Q: A positively charged arginine stands among nonpolar neighbours in a loop of the target, a DNA-binding HxlR family transcriptional regulator from Crossiella. What suits a nanobody to this surface?

The target is: MGNRIDWLGIYRTTRQLHTEWSTAVLAALYGGPLRYMVLRRTMQDGDLAQGKILHDSVLNKTLQILLSEGLIWRKDMTIGMQSIVCYGLTDTAVDLIDRLNTAVPRASERVAR

The starting nanobody is: QVQLVQSGGGLVQAGGSLRLSCAASVRLSIINELGWYRQAPGKQRELVADILNGRYINYADSGKGRFTISRDNAKNTVYLQMNRLKPEDTAVYYCHAGIYSEDVTDAWGQGTQVTVSS

Folding the sequences together gives this model.
Amino acid sequence: MGNRIDWLGIYRTTRQLHTEWSTAVLAALYGGPLRYMVLRRTMQDGDLAQGKILHDSVLNKTLQILLSEGLIWRKDMTIGMQSIVCYGLTDTAVDLIDRLNTAVPRASERVAR
Amino acid sequence: QVQLVQSGGGLVQAGGSLRLSCAASVRLSIINELGWYRQAPGKQRELVADILNGRYINYADSGKGRFTISRDNAKNTVYLQMNRLKPEDTAVYYCHAGIYSEDVTDAWGQGTQVTVSS
């Protein structure tokens, strides 16, 4: 076997991250699980929003895709008297993000930018 | 299983300040939602401020600009600094910790009365 590159695996991985908001969901959850409303606000206030408005229908579709791909989990829970939905990264997603981070060219930390 | 022990409440005149403290029995780094709620007589318990996953800080409108949430990881303690207090801030204040995992844990402190007199 002369080819060490798993091109099919690369294609599937990059396709999973192609949607506009998928990376923003993963970024918001990288520090830990969040409730739906907090996740939405974090994504809207984050740099990856780039001034665009995040609609609930788009977020819900994005979450369903990430759930079906095994990159996030969903759990219903109660805080105080309120039922809430919480989302978090799977171990697969954390490993994927960590590997991708080593492949991304680093931006300079110096003011020269 | 998580224990939260509060201190720092009491009676203060309008315009005054108080700092609430809440010591956790676990490292703060494992707590996903850490913060403060309050409940006035006849009202529902409401969020005052929280720190999510050690990085996202949120304030309710009622205390924004007057209240500051902070933490000391070495002491496993979260604080609520309350400045320019108003009679409307009178309530029982509760510390809250949520740990979101396969075995979700939700803990509340014992509550401390804050009374702001005019």
């Amino acid at each position: 076997m002369g080819n060490r590159i798993d091109w099919l695996g690369i294609y599937r991985t990059t396709r999973q991250l192609h949607t506009e908001w998928s990376t923003a969901v993963l970024a918001a959850l990288y520090g830990g699980p969040l409730r739906y409303m907090v996740l939405r606000r974090t994504m809207q206030d984050g740099d990856l929003a780039q001034g665009k408005i995040l609609h609930d229908s788009v977020l819900n579709k994005t979450l369903q895709i990430l759930l079906s791909e095994g990159l996030i989990w969903r759990k219903d829970m109660t805080i105080g008297m309120q039922s809430i939905v919480c989302y978090g990264l799977t171990d697969t997603a954390v490993d994927l993000i960590d590997r991708l981070n080593t492949a991304v060219p680093r931006a300079s930390e110096r003011v020269a930018r | 299983q998580v224990q939260l022990v509060q201190s720092g409440g009491g009676l203060v005149q309008a315009g005054g300040s108080l700092r609430l403290s809440c010591a956790a029995s676990v490292r703060l780094s494992i707590i996903n939602e850490l913060g403060w709620y309050r409940q006035a007589p006849g009202k529902q318990r409401e969020l005052v401020a929280d720190i999510l996953n050690g990085r996202y800080i949120n304030y309710a409108d009622s205390g924004k600009g007057r209240f500051t949430i902070s933490r000391d990881n070495a002491k496993n303690t979260v604080y609520l600094q309350m400045n320019r207090l108003k009679p409307e801030d009178t309530a029982v204040y509760y510390c809250h910790a949520g740990i979101y995992s396969e075995d979700v844990t939700d803990a509340w402190g014992q509550g401390t009365q804050v009374t702001v007199s005019s």

A: Every structure and outcome here is computed, with no binding measurements behind it. Each round changes the template, meaning the best binder so far, and only improvements carry forward. Nanobody numbering is sequential.

Q: The starting design has no reliable pose, so binder Val104 in CDR3 has no assignable contacts. Is V104P enhancing, neutral or detrimental for affinity?

A: Strongly enhancing, by prediction, and it enters the template. Pro104 rests against target Met77. Proline restricts the backbone, so it may hold CDR3 in a shape that fits.

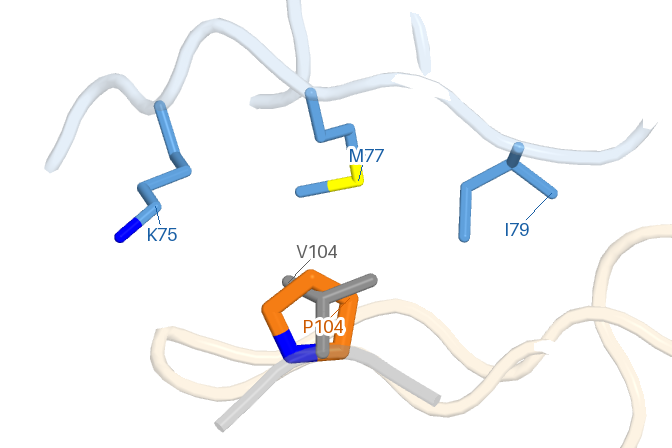
V104P near target Lys75, Met77 and Ile79, with the old side chain gray, the new one orange and target residues blue. The close-ups each come from a single predicted structure, whose polar contacts are dashed; only those that persist from model to model count as bonds in the text.

Q: Tyr56 in CDR2 lies against target Val38 and Arg41 and hydrogen-bonds to Asp45. Does Y56K undermine what the template does well?

A: Yes, predicted binding falls sharply. Lys56 finds no lasting partner, and the binder shifts, rearranging contacts elsewhere. Losing the ring and bringing positive charge near target Arg41 probably both hurt.

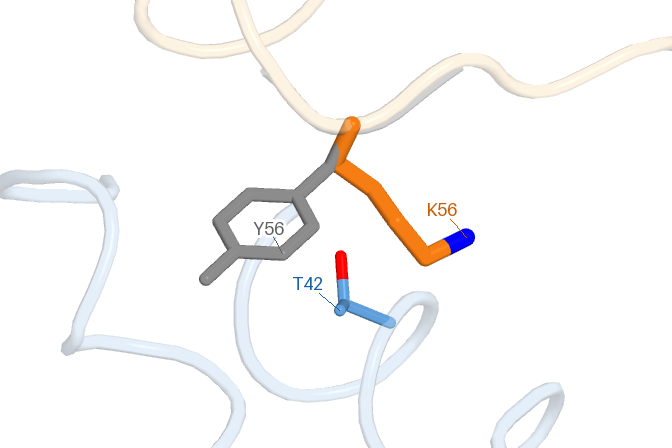
Y56K near target Thr42, with the old binder laid onto the new pose.

Q: Asn58 in CDR2 has no stable contact, while Tyr100 in CDR3 nestles among target Pro33, Leu34, Arg35, Met77, Ile79, Ile84 and Cys86. Do N58Q and Y100F damage the interface?

A: Yes, binding is expected to suffer. Phe100 keeps the same neighbours and Gln58 grazes target Arg35 and Gln82, but binder Asp106 and Trp108 leave target Ile79 and Met81, respectively. Neither change can be blamed alone.

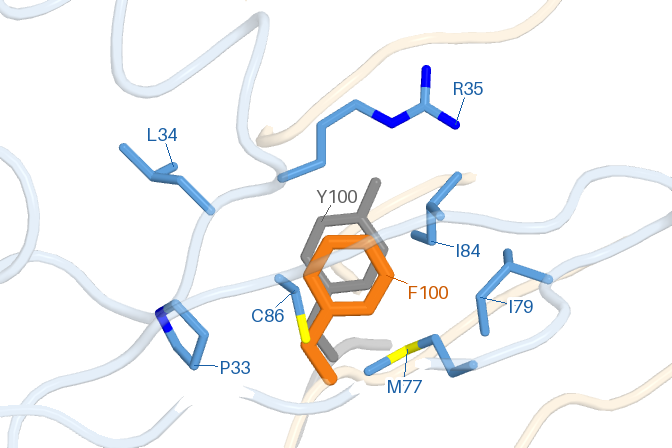
Y100F among target Pro33, Leu34, Arg35, Met77 and Ile84.

Q: Leu52 in CDR2 touches target Arg35 and Val38, and Tyr56 meets target Val38, Arg41 and Asp45. Are L52V and Y56F likely to strengthen binding?

A: No, the prediction is neutral, so the template stays. Val52 retains only target Val38, and Phe56 keeps its packing without the hydrogen bond, which therefore seems dispensable.

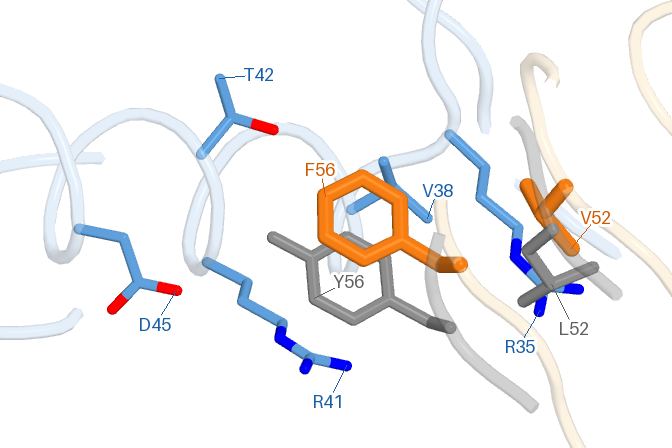
L52V and Y56F beside target Arg35, Val38, Arg41 and Asp45.

Q: Gly98 in CDR3 just reaches target Ile79, and Tyr100 occupies the target pocket around Leu34 and Ile84. Does binding survive G98L with Y100F?

A: Yes, predicted binding improves, and both join the template. Leu98 presses against target Met77 and Ile79, while Phe100 keeps all its pocket partners except Ile79. Leucine plausibly fills space that glycine leaves empty, though other contacts rearrange and neither change is isolated.

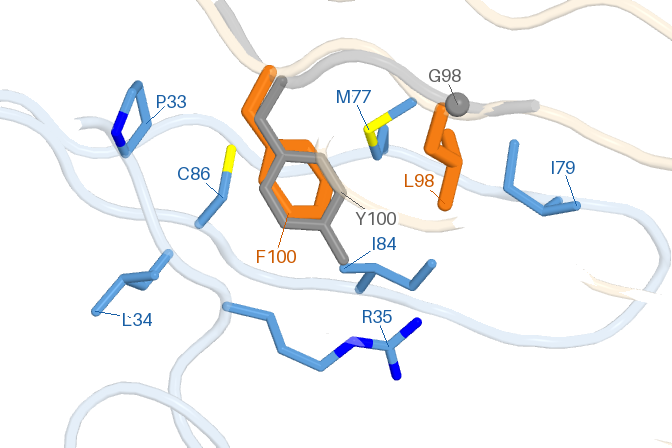
G98L and Y100F with target Leu34, Met77, Ile79 and Ile84.

Q: Glu33 in CDR1 forms a salt bridge with target Arg35, and Tyr56 engages target Val38, Arg41 and Asp45. How would you classify E33Y with Y56N?

A: Highly detrimental in the prediction, with no reliable pose. The pair removes both a complementary charge and a packed ring, and either loss could matter.

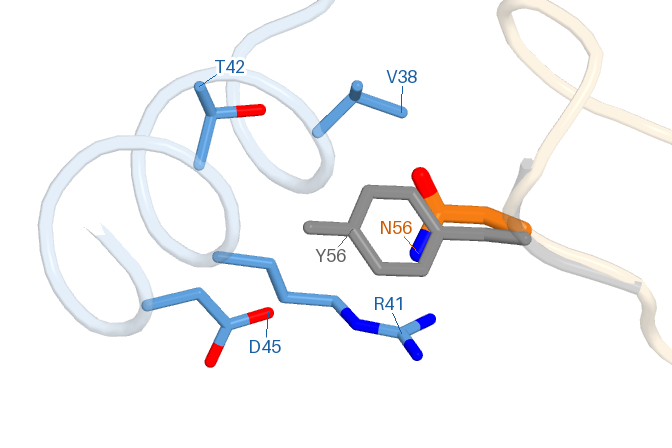
Y56N laid onto the earlier pose, near target Val38, Arg41 and Asp45.

Q: Ser101 in CDR3 brushes target Trp73 and Lys75. Does S101F undermine the template?

A: Yes, severely, as modelled. The binder no longer docks convincingly. A bulky ring may crowd this edge of the site or distort the loop.

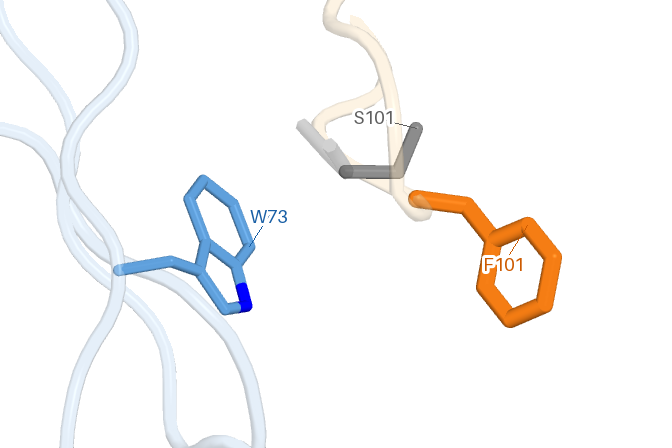
S101F laid onto the earlier pose, beside target Trp73.

Q: Asn53 in CDR2 leans on target Leu34, and Ser101 skims target Trp73 and Lys75. Can you tell me whether N53Q with S101E damages the interface?

A: Predicted binding suffers greatly, and no dependable pose emerges. That fits a preference for a small residue at binder position 101, although Gln53 could contribute.

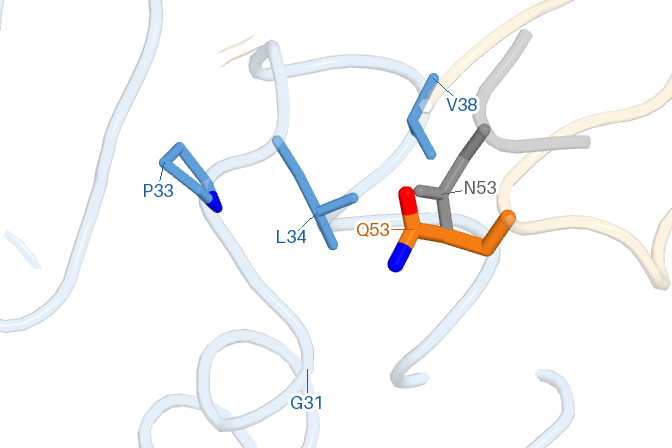
N53Q near target Gly31, Pro33, Leu34 and Val38.

Q: Asn58 now grazes target Arg41, and Glu102 in CDR3 lies along target Trp73. Are N58S and E102D likely to strengthen binding?

A: No, they are predicted to weaken it greatly. Ser58 has no steady partner, and Asp102 trades the tryptophan contact for a backbone hydrogen bond to target Lys75. The shorter side chains may lack the reach to pack.

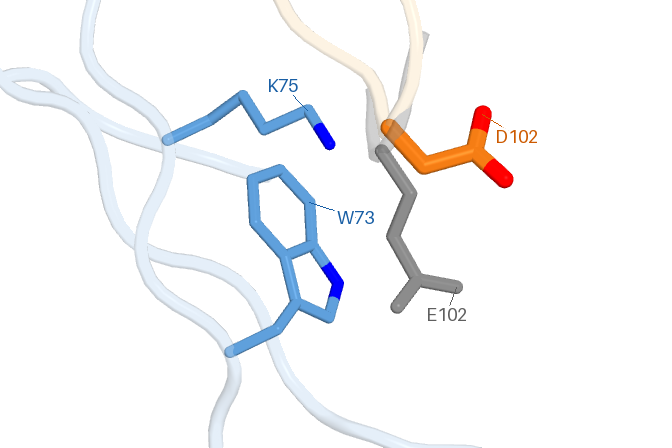
E102D beside target Trp73 and Lys75.

Q: Pro104 sits against target Lys75 and Met77, with Asn58 still just reaching target Arg41. Does binding survive N58T and P104G intact?

A: No, modelled binding weakens drastically and the pose becomes uncertain. Flexible glycine would undo any loop stiffening from proline, though Thr58 may share responsibility.

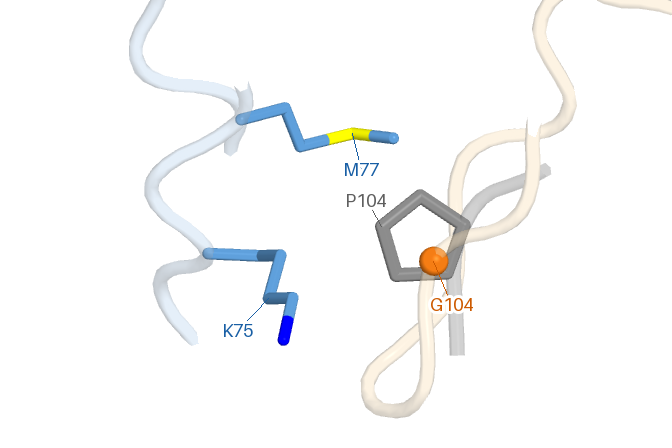
P104G beside target Lys75 and Met77.

Q: Glu33 packs and pairs charges with target Arg35, while Thr105 in CDR3 has no regular partner. Is E33D with T105Y enhancing, neutral or detrimental?

A: Enhancing, by prediction, and both carry forward. Asp33 keeps the salt bridge, and Tyr105 lightly touches target Met77. Binder Leu52 gains packing with target Arg35, and binder Asn53 with target Val38. The shorter acid may let CDR2 settle closer, but the credit cannot be divided.

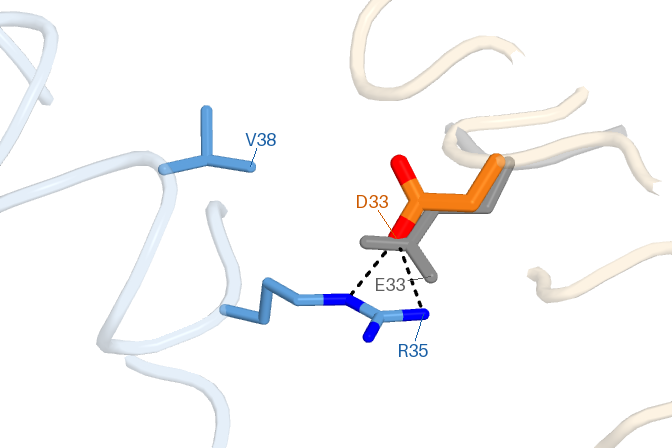
E33D near target Arg35 and Val38.

Q: Asn58 brushes target Arg41, and His96 in CDR3 rests on target Ile79. Do N58Q and H96V undermine the template?

A: No, they are predicted to build on it, and both are kept. Gln58 meets target Met37, as does binder Leu52. Val96 only grazes target Ile79, but binder framework Tyr37 now packs there and hydrogen-bonds to target Gln82. These gains may outweigh binder Leu98 losing target Met77.

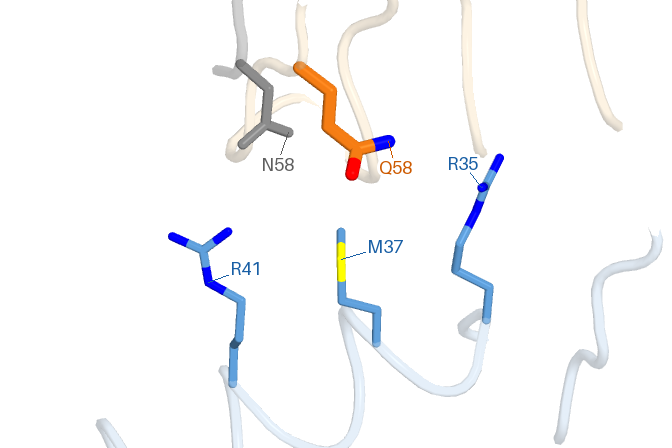
N58Q among target Arg35, Met37 and Arg41.

Q: Tyr56 now contacts just target Val38 and Arg41. Is Y56F alone likely to strengthen binding?

A: No, computed binding is about the same, and tyrosine stays. Phe56 keeps both contacts, suggesting that the ring matters more than the hydroxyl.

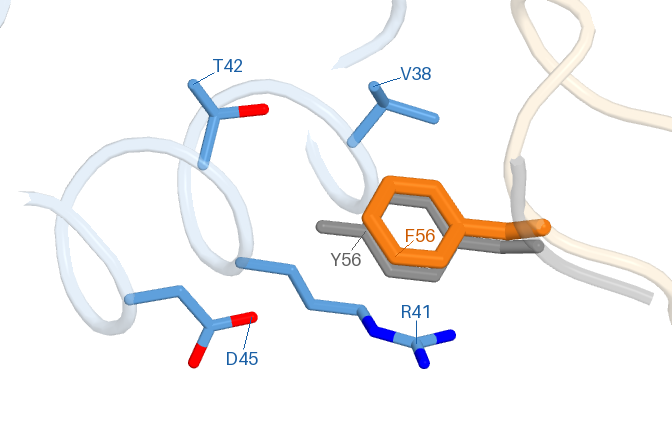
Y56F near target Val38, Arg41, Thr42 and Asp45.

Q: Leu98 touches target Ile79, and Phe100 sits among target Pro33, Leu34, Arg35, Met77, Ile84 and Cys86. Does binding survive L98V and F100Y intact?

A: No, it is predicted to weaken. Val98 reaches target Met77 and Ile79, and Tyr100 keeps the same pocket, but binder Arg55 loses its hydrogen bond to target Thr42. Placing a hydroxyl in mostly nonpolar surroundings may also cost something, though the contacts leave the cause unclear.

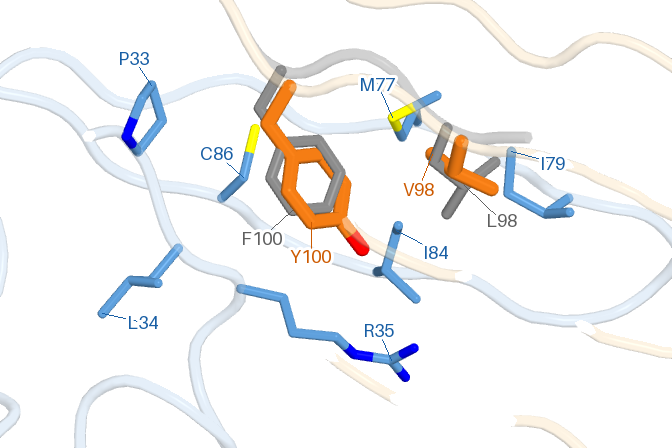
L98V and F100Y with target Leu34, Met77, Ile79 and Ile84.

Q: With Leu98 against target Ile79, how would you classify L98Q?

A: Strongly detrimental, as computed, leaving no trustworthy pose. Glutamine is similar in size but polar, which suggests that this spot needs hydrophobic character.

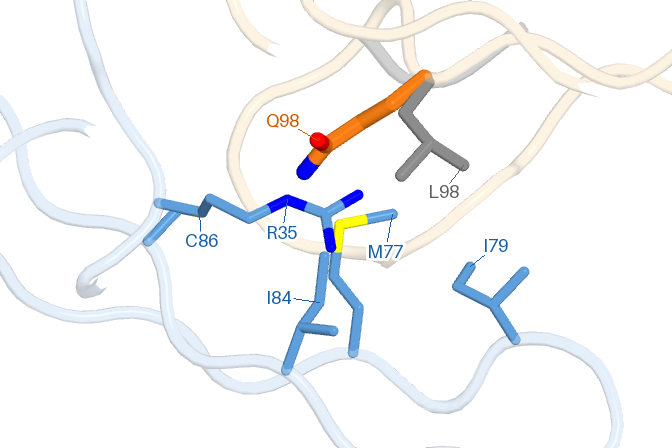
L98Q laid onto the earlier pose, near target Met77, Ile79 and Ile84.

Q: Leu52 spans target Arg35, Met37 and Val38, and Phe100 fills the pocket beside target Leu34 and Arg35. Do L52T and F100W undermine the template?

A: Yes, the predicted loss is large. Thr52 hydrogen-bonds to target Arg35 but loses Met37, while Trp100 exchanges target Leu34 and Arg35 for Lys75. Binder Asn32 and Asn53 also lose their contacts. The larger ring may pry the surfaces apart, though threonine's lesser packing could matter too.

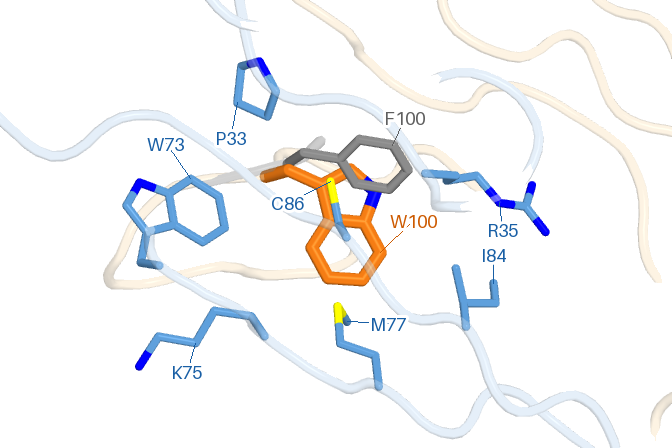
F100W among target Pro33, Lys75, Met77, Ile84 and Cys86.

Q: Leu52 again covers target Arg35, Met37 and Val38, and Ser101 skims target Trp73 and Lys75. Do L52E and S101V damage the interface?

A: Yes, binding is expected to suffer badly. Glu52 and binder Asp50 both form salt bridges with target Arg35, but binder positions 52 and 58 lose target Met37. Val101 only brushes target Trp73. Extra charge pairs apparently cannot offset lost packing, a branched residue at 101, or both.

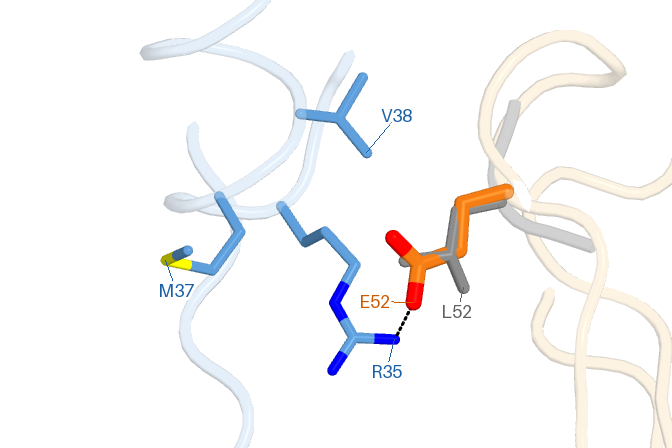
L52E beside target Arg35, Met37 and Val38.

Q: Asp50 in CDR2 just reaches target Arg35, and Val96 grazes target Ile79. Are D50G and V96M likely to strengthen binding?

A: No, they are modelled as neutral and are not kept. Gly50 has no lasting contact, Met96 lies more fully on target Ile79, and binder Gln58 loses target Met37. Gains and losses may cancel.

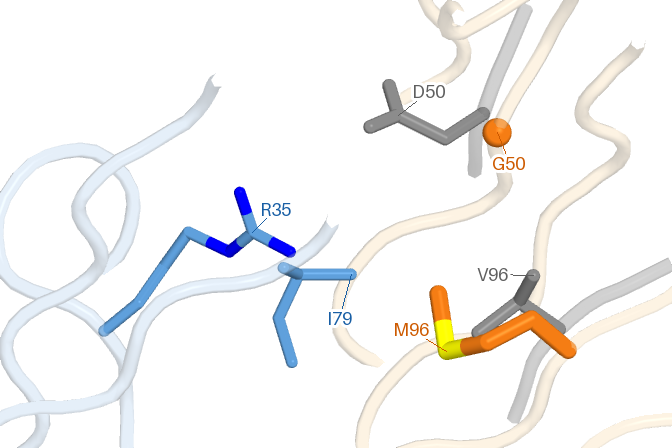
D50G and V96M with target Arg35 and Ile79.

Q: Phe100 occupies the pocket around target Ile84, and Glu102 rests on target Trp73. Does binding survive F100Y and E102M intact?

A: No, predicted binding weakens. Both positions keep their partners, and Met102 adds a backbone hydrogen bond to target Lys75, so the contacts do not explain the decline.

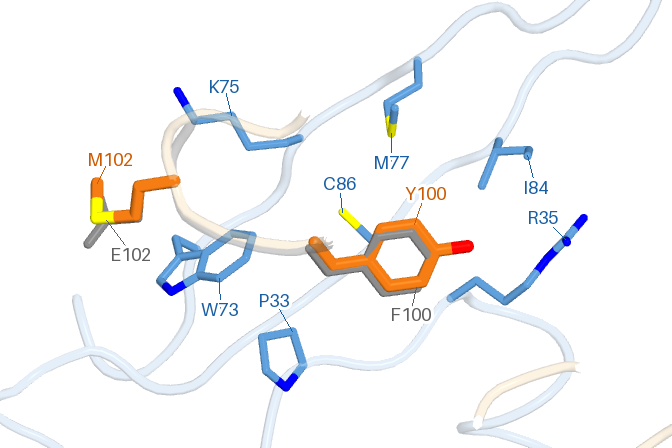
F100Y and E102M near target Arg35, Trp73, Lys75 and Ile84.

Q: Which design comes out best overall?

A: The template carrying E33D, N58Q, H96V, G98L, Y100F, V104P and T105Y. It has a confidently modelled interface and is predicted to bind far better than the start.

Its sequence is: QVQLVQSGGGLVQAGGSLRLSCAASVRLSIINDLGWYRQAPGKQRELVADILNGRYIQYADSGKGRFTISRDNAKNTVYLQMNRLKPEDTAVYYCVALIFSEDPYDAWGQGTQVTVSS

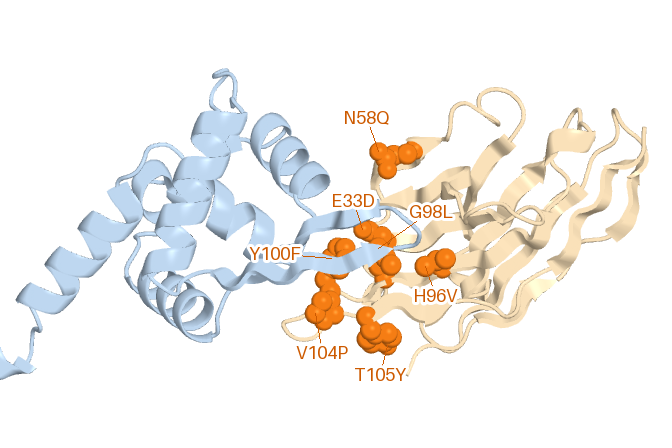
The final complex, with the target pale blue, the binder pale orange and side chains that differ from the start as orange spheres.

Q: What does this target want from a binder?

A: The predictions favor a hydrophobic CDR3 over the target strands bearing Met77, Ile79 and Ile84. In the binder, that means proline at 104, a nonpolar residue such as leucine at 98, and probably phenylalanine at 100, although that position never changes alone. Small Ser101 and the longer Glu102 suit the edge by target Trp73.

They also favor an acid at binder position 33 facing target Arg35, an aliphatic side chain at 52, and an aromatic ring at 56 against target Val38 and Arg41. Binder Gln58, Val96 and Tyr105 have support only in combination.

They disfavor bulk at binder position 101, glutamine at 98 and losing the ring at 56. Paired changes also caution against polar residues at 52, tryptophan at 100, glycine at 104, and giving up nonpolar packing for extra salt bridges.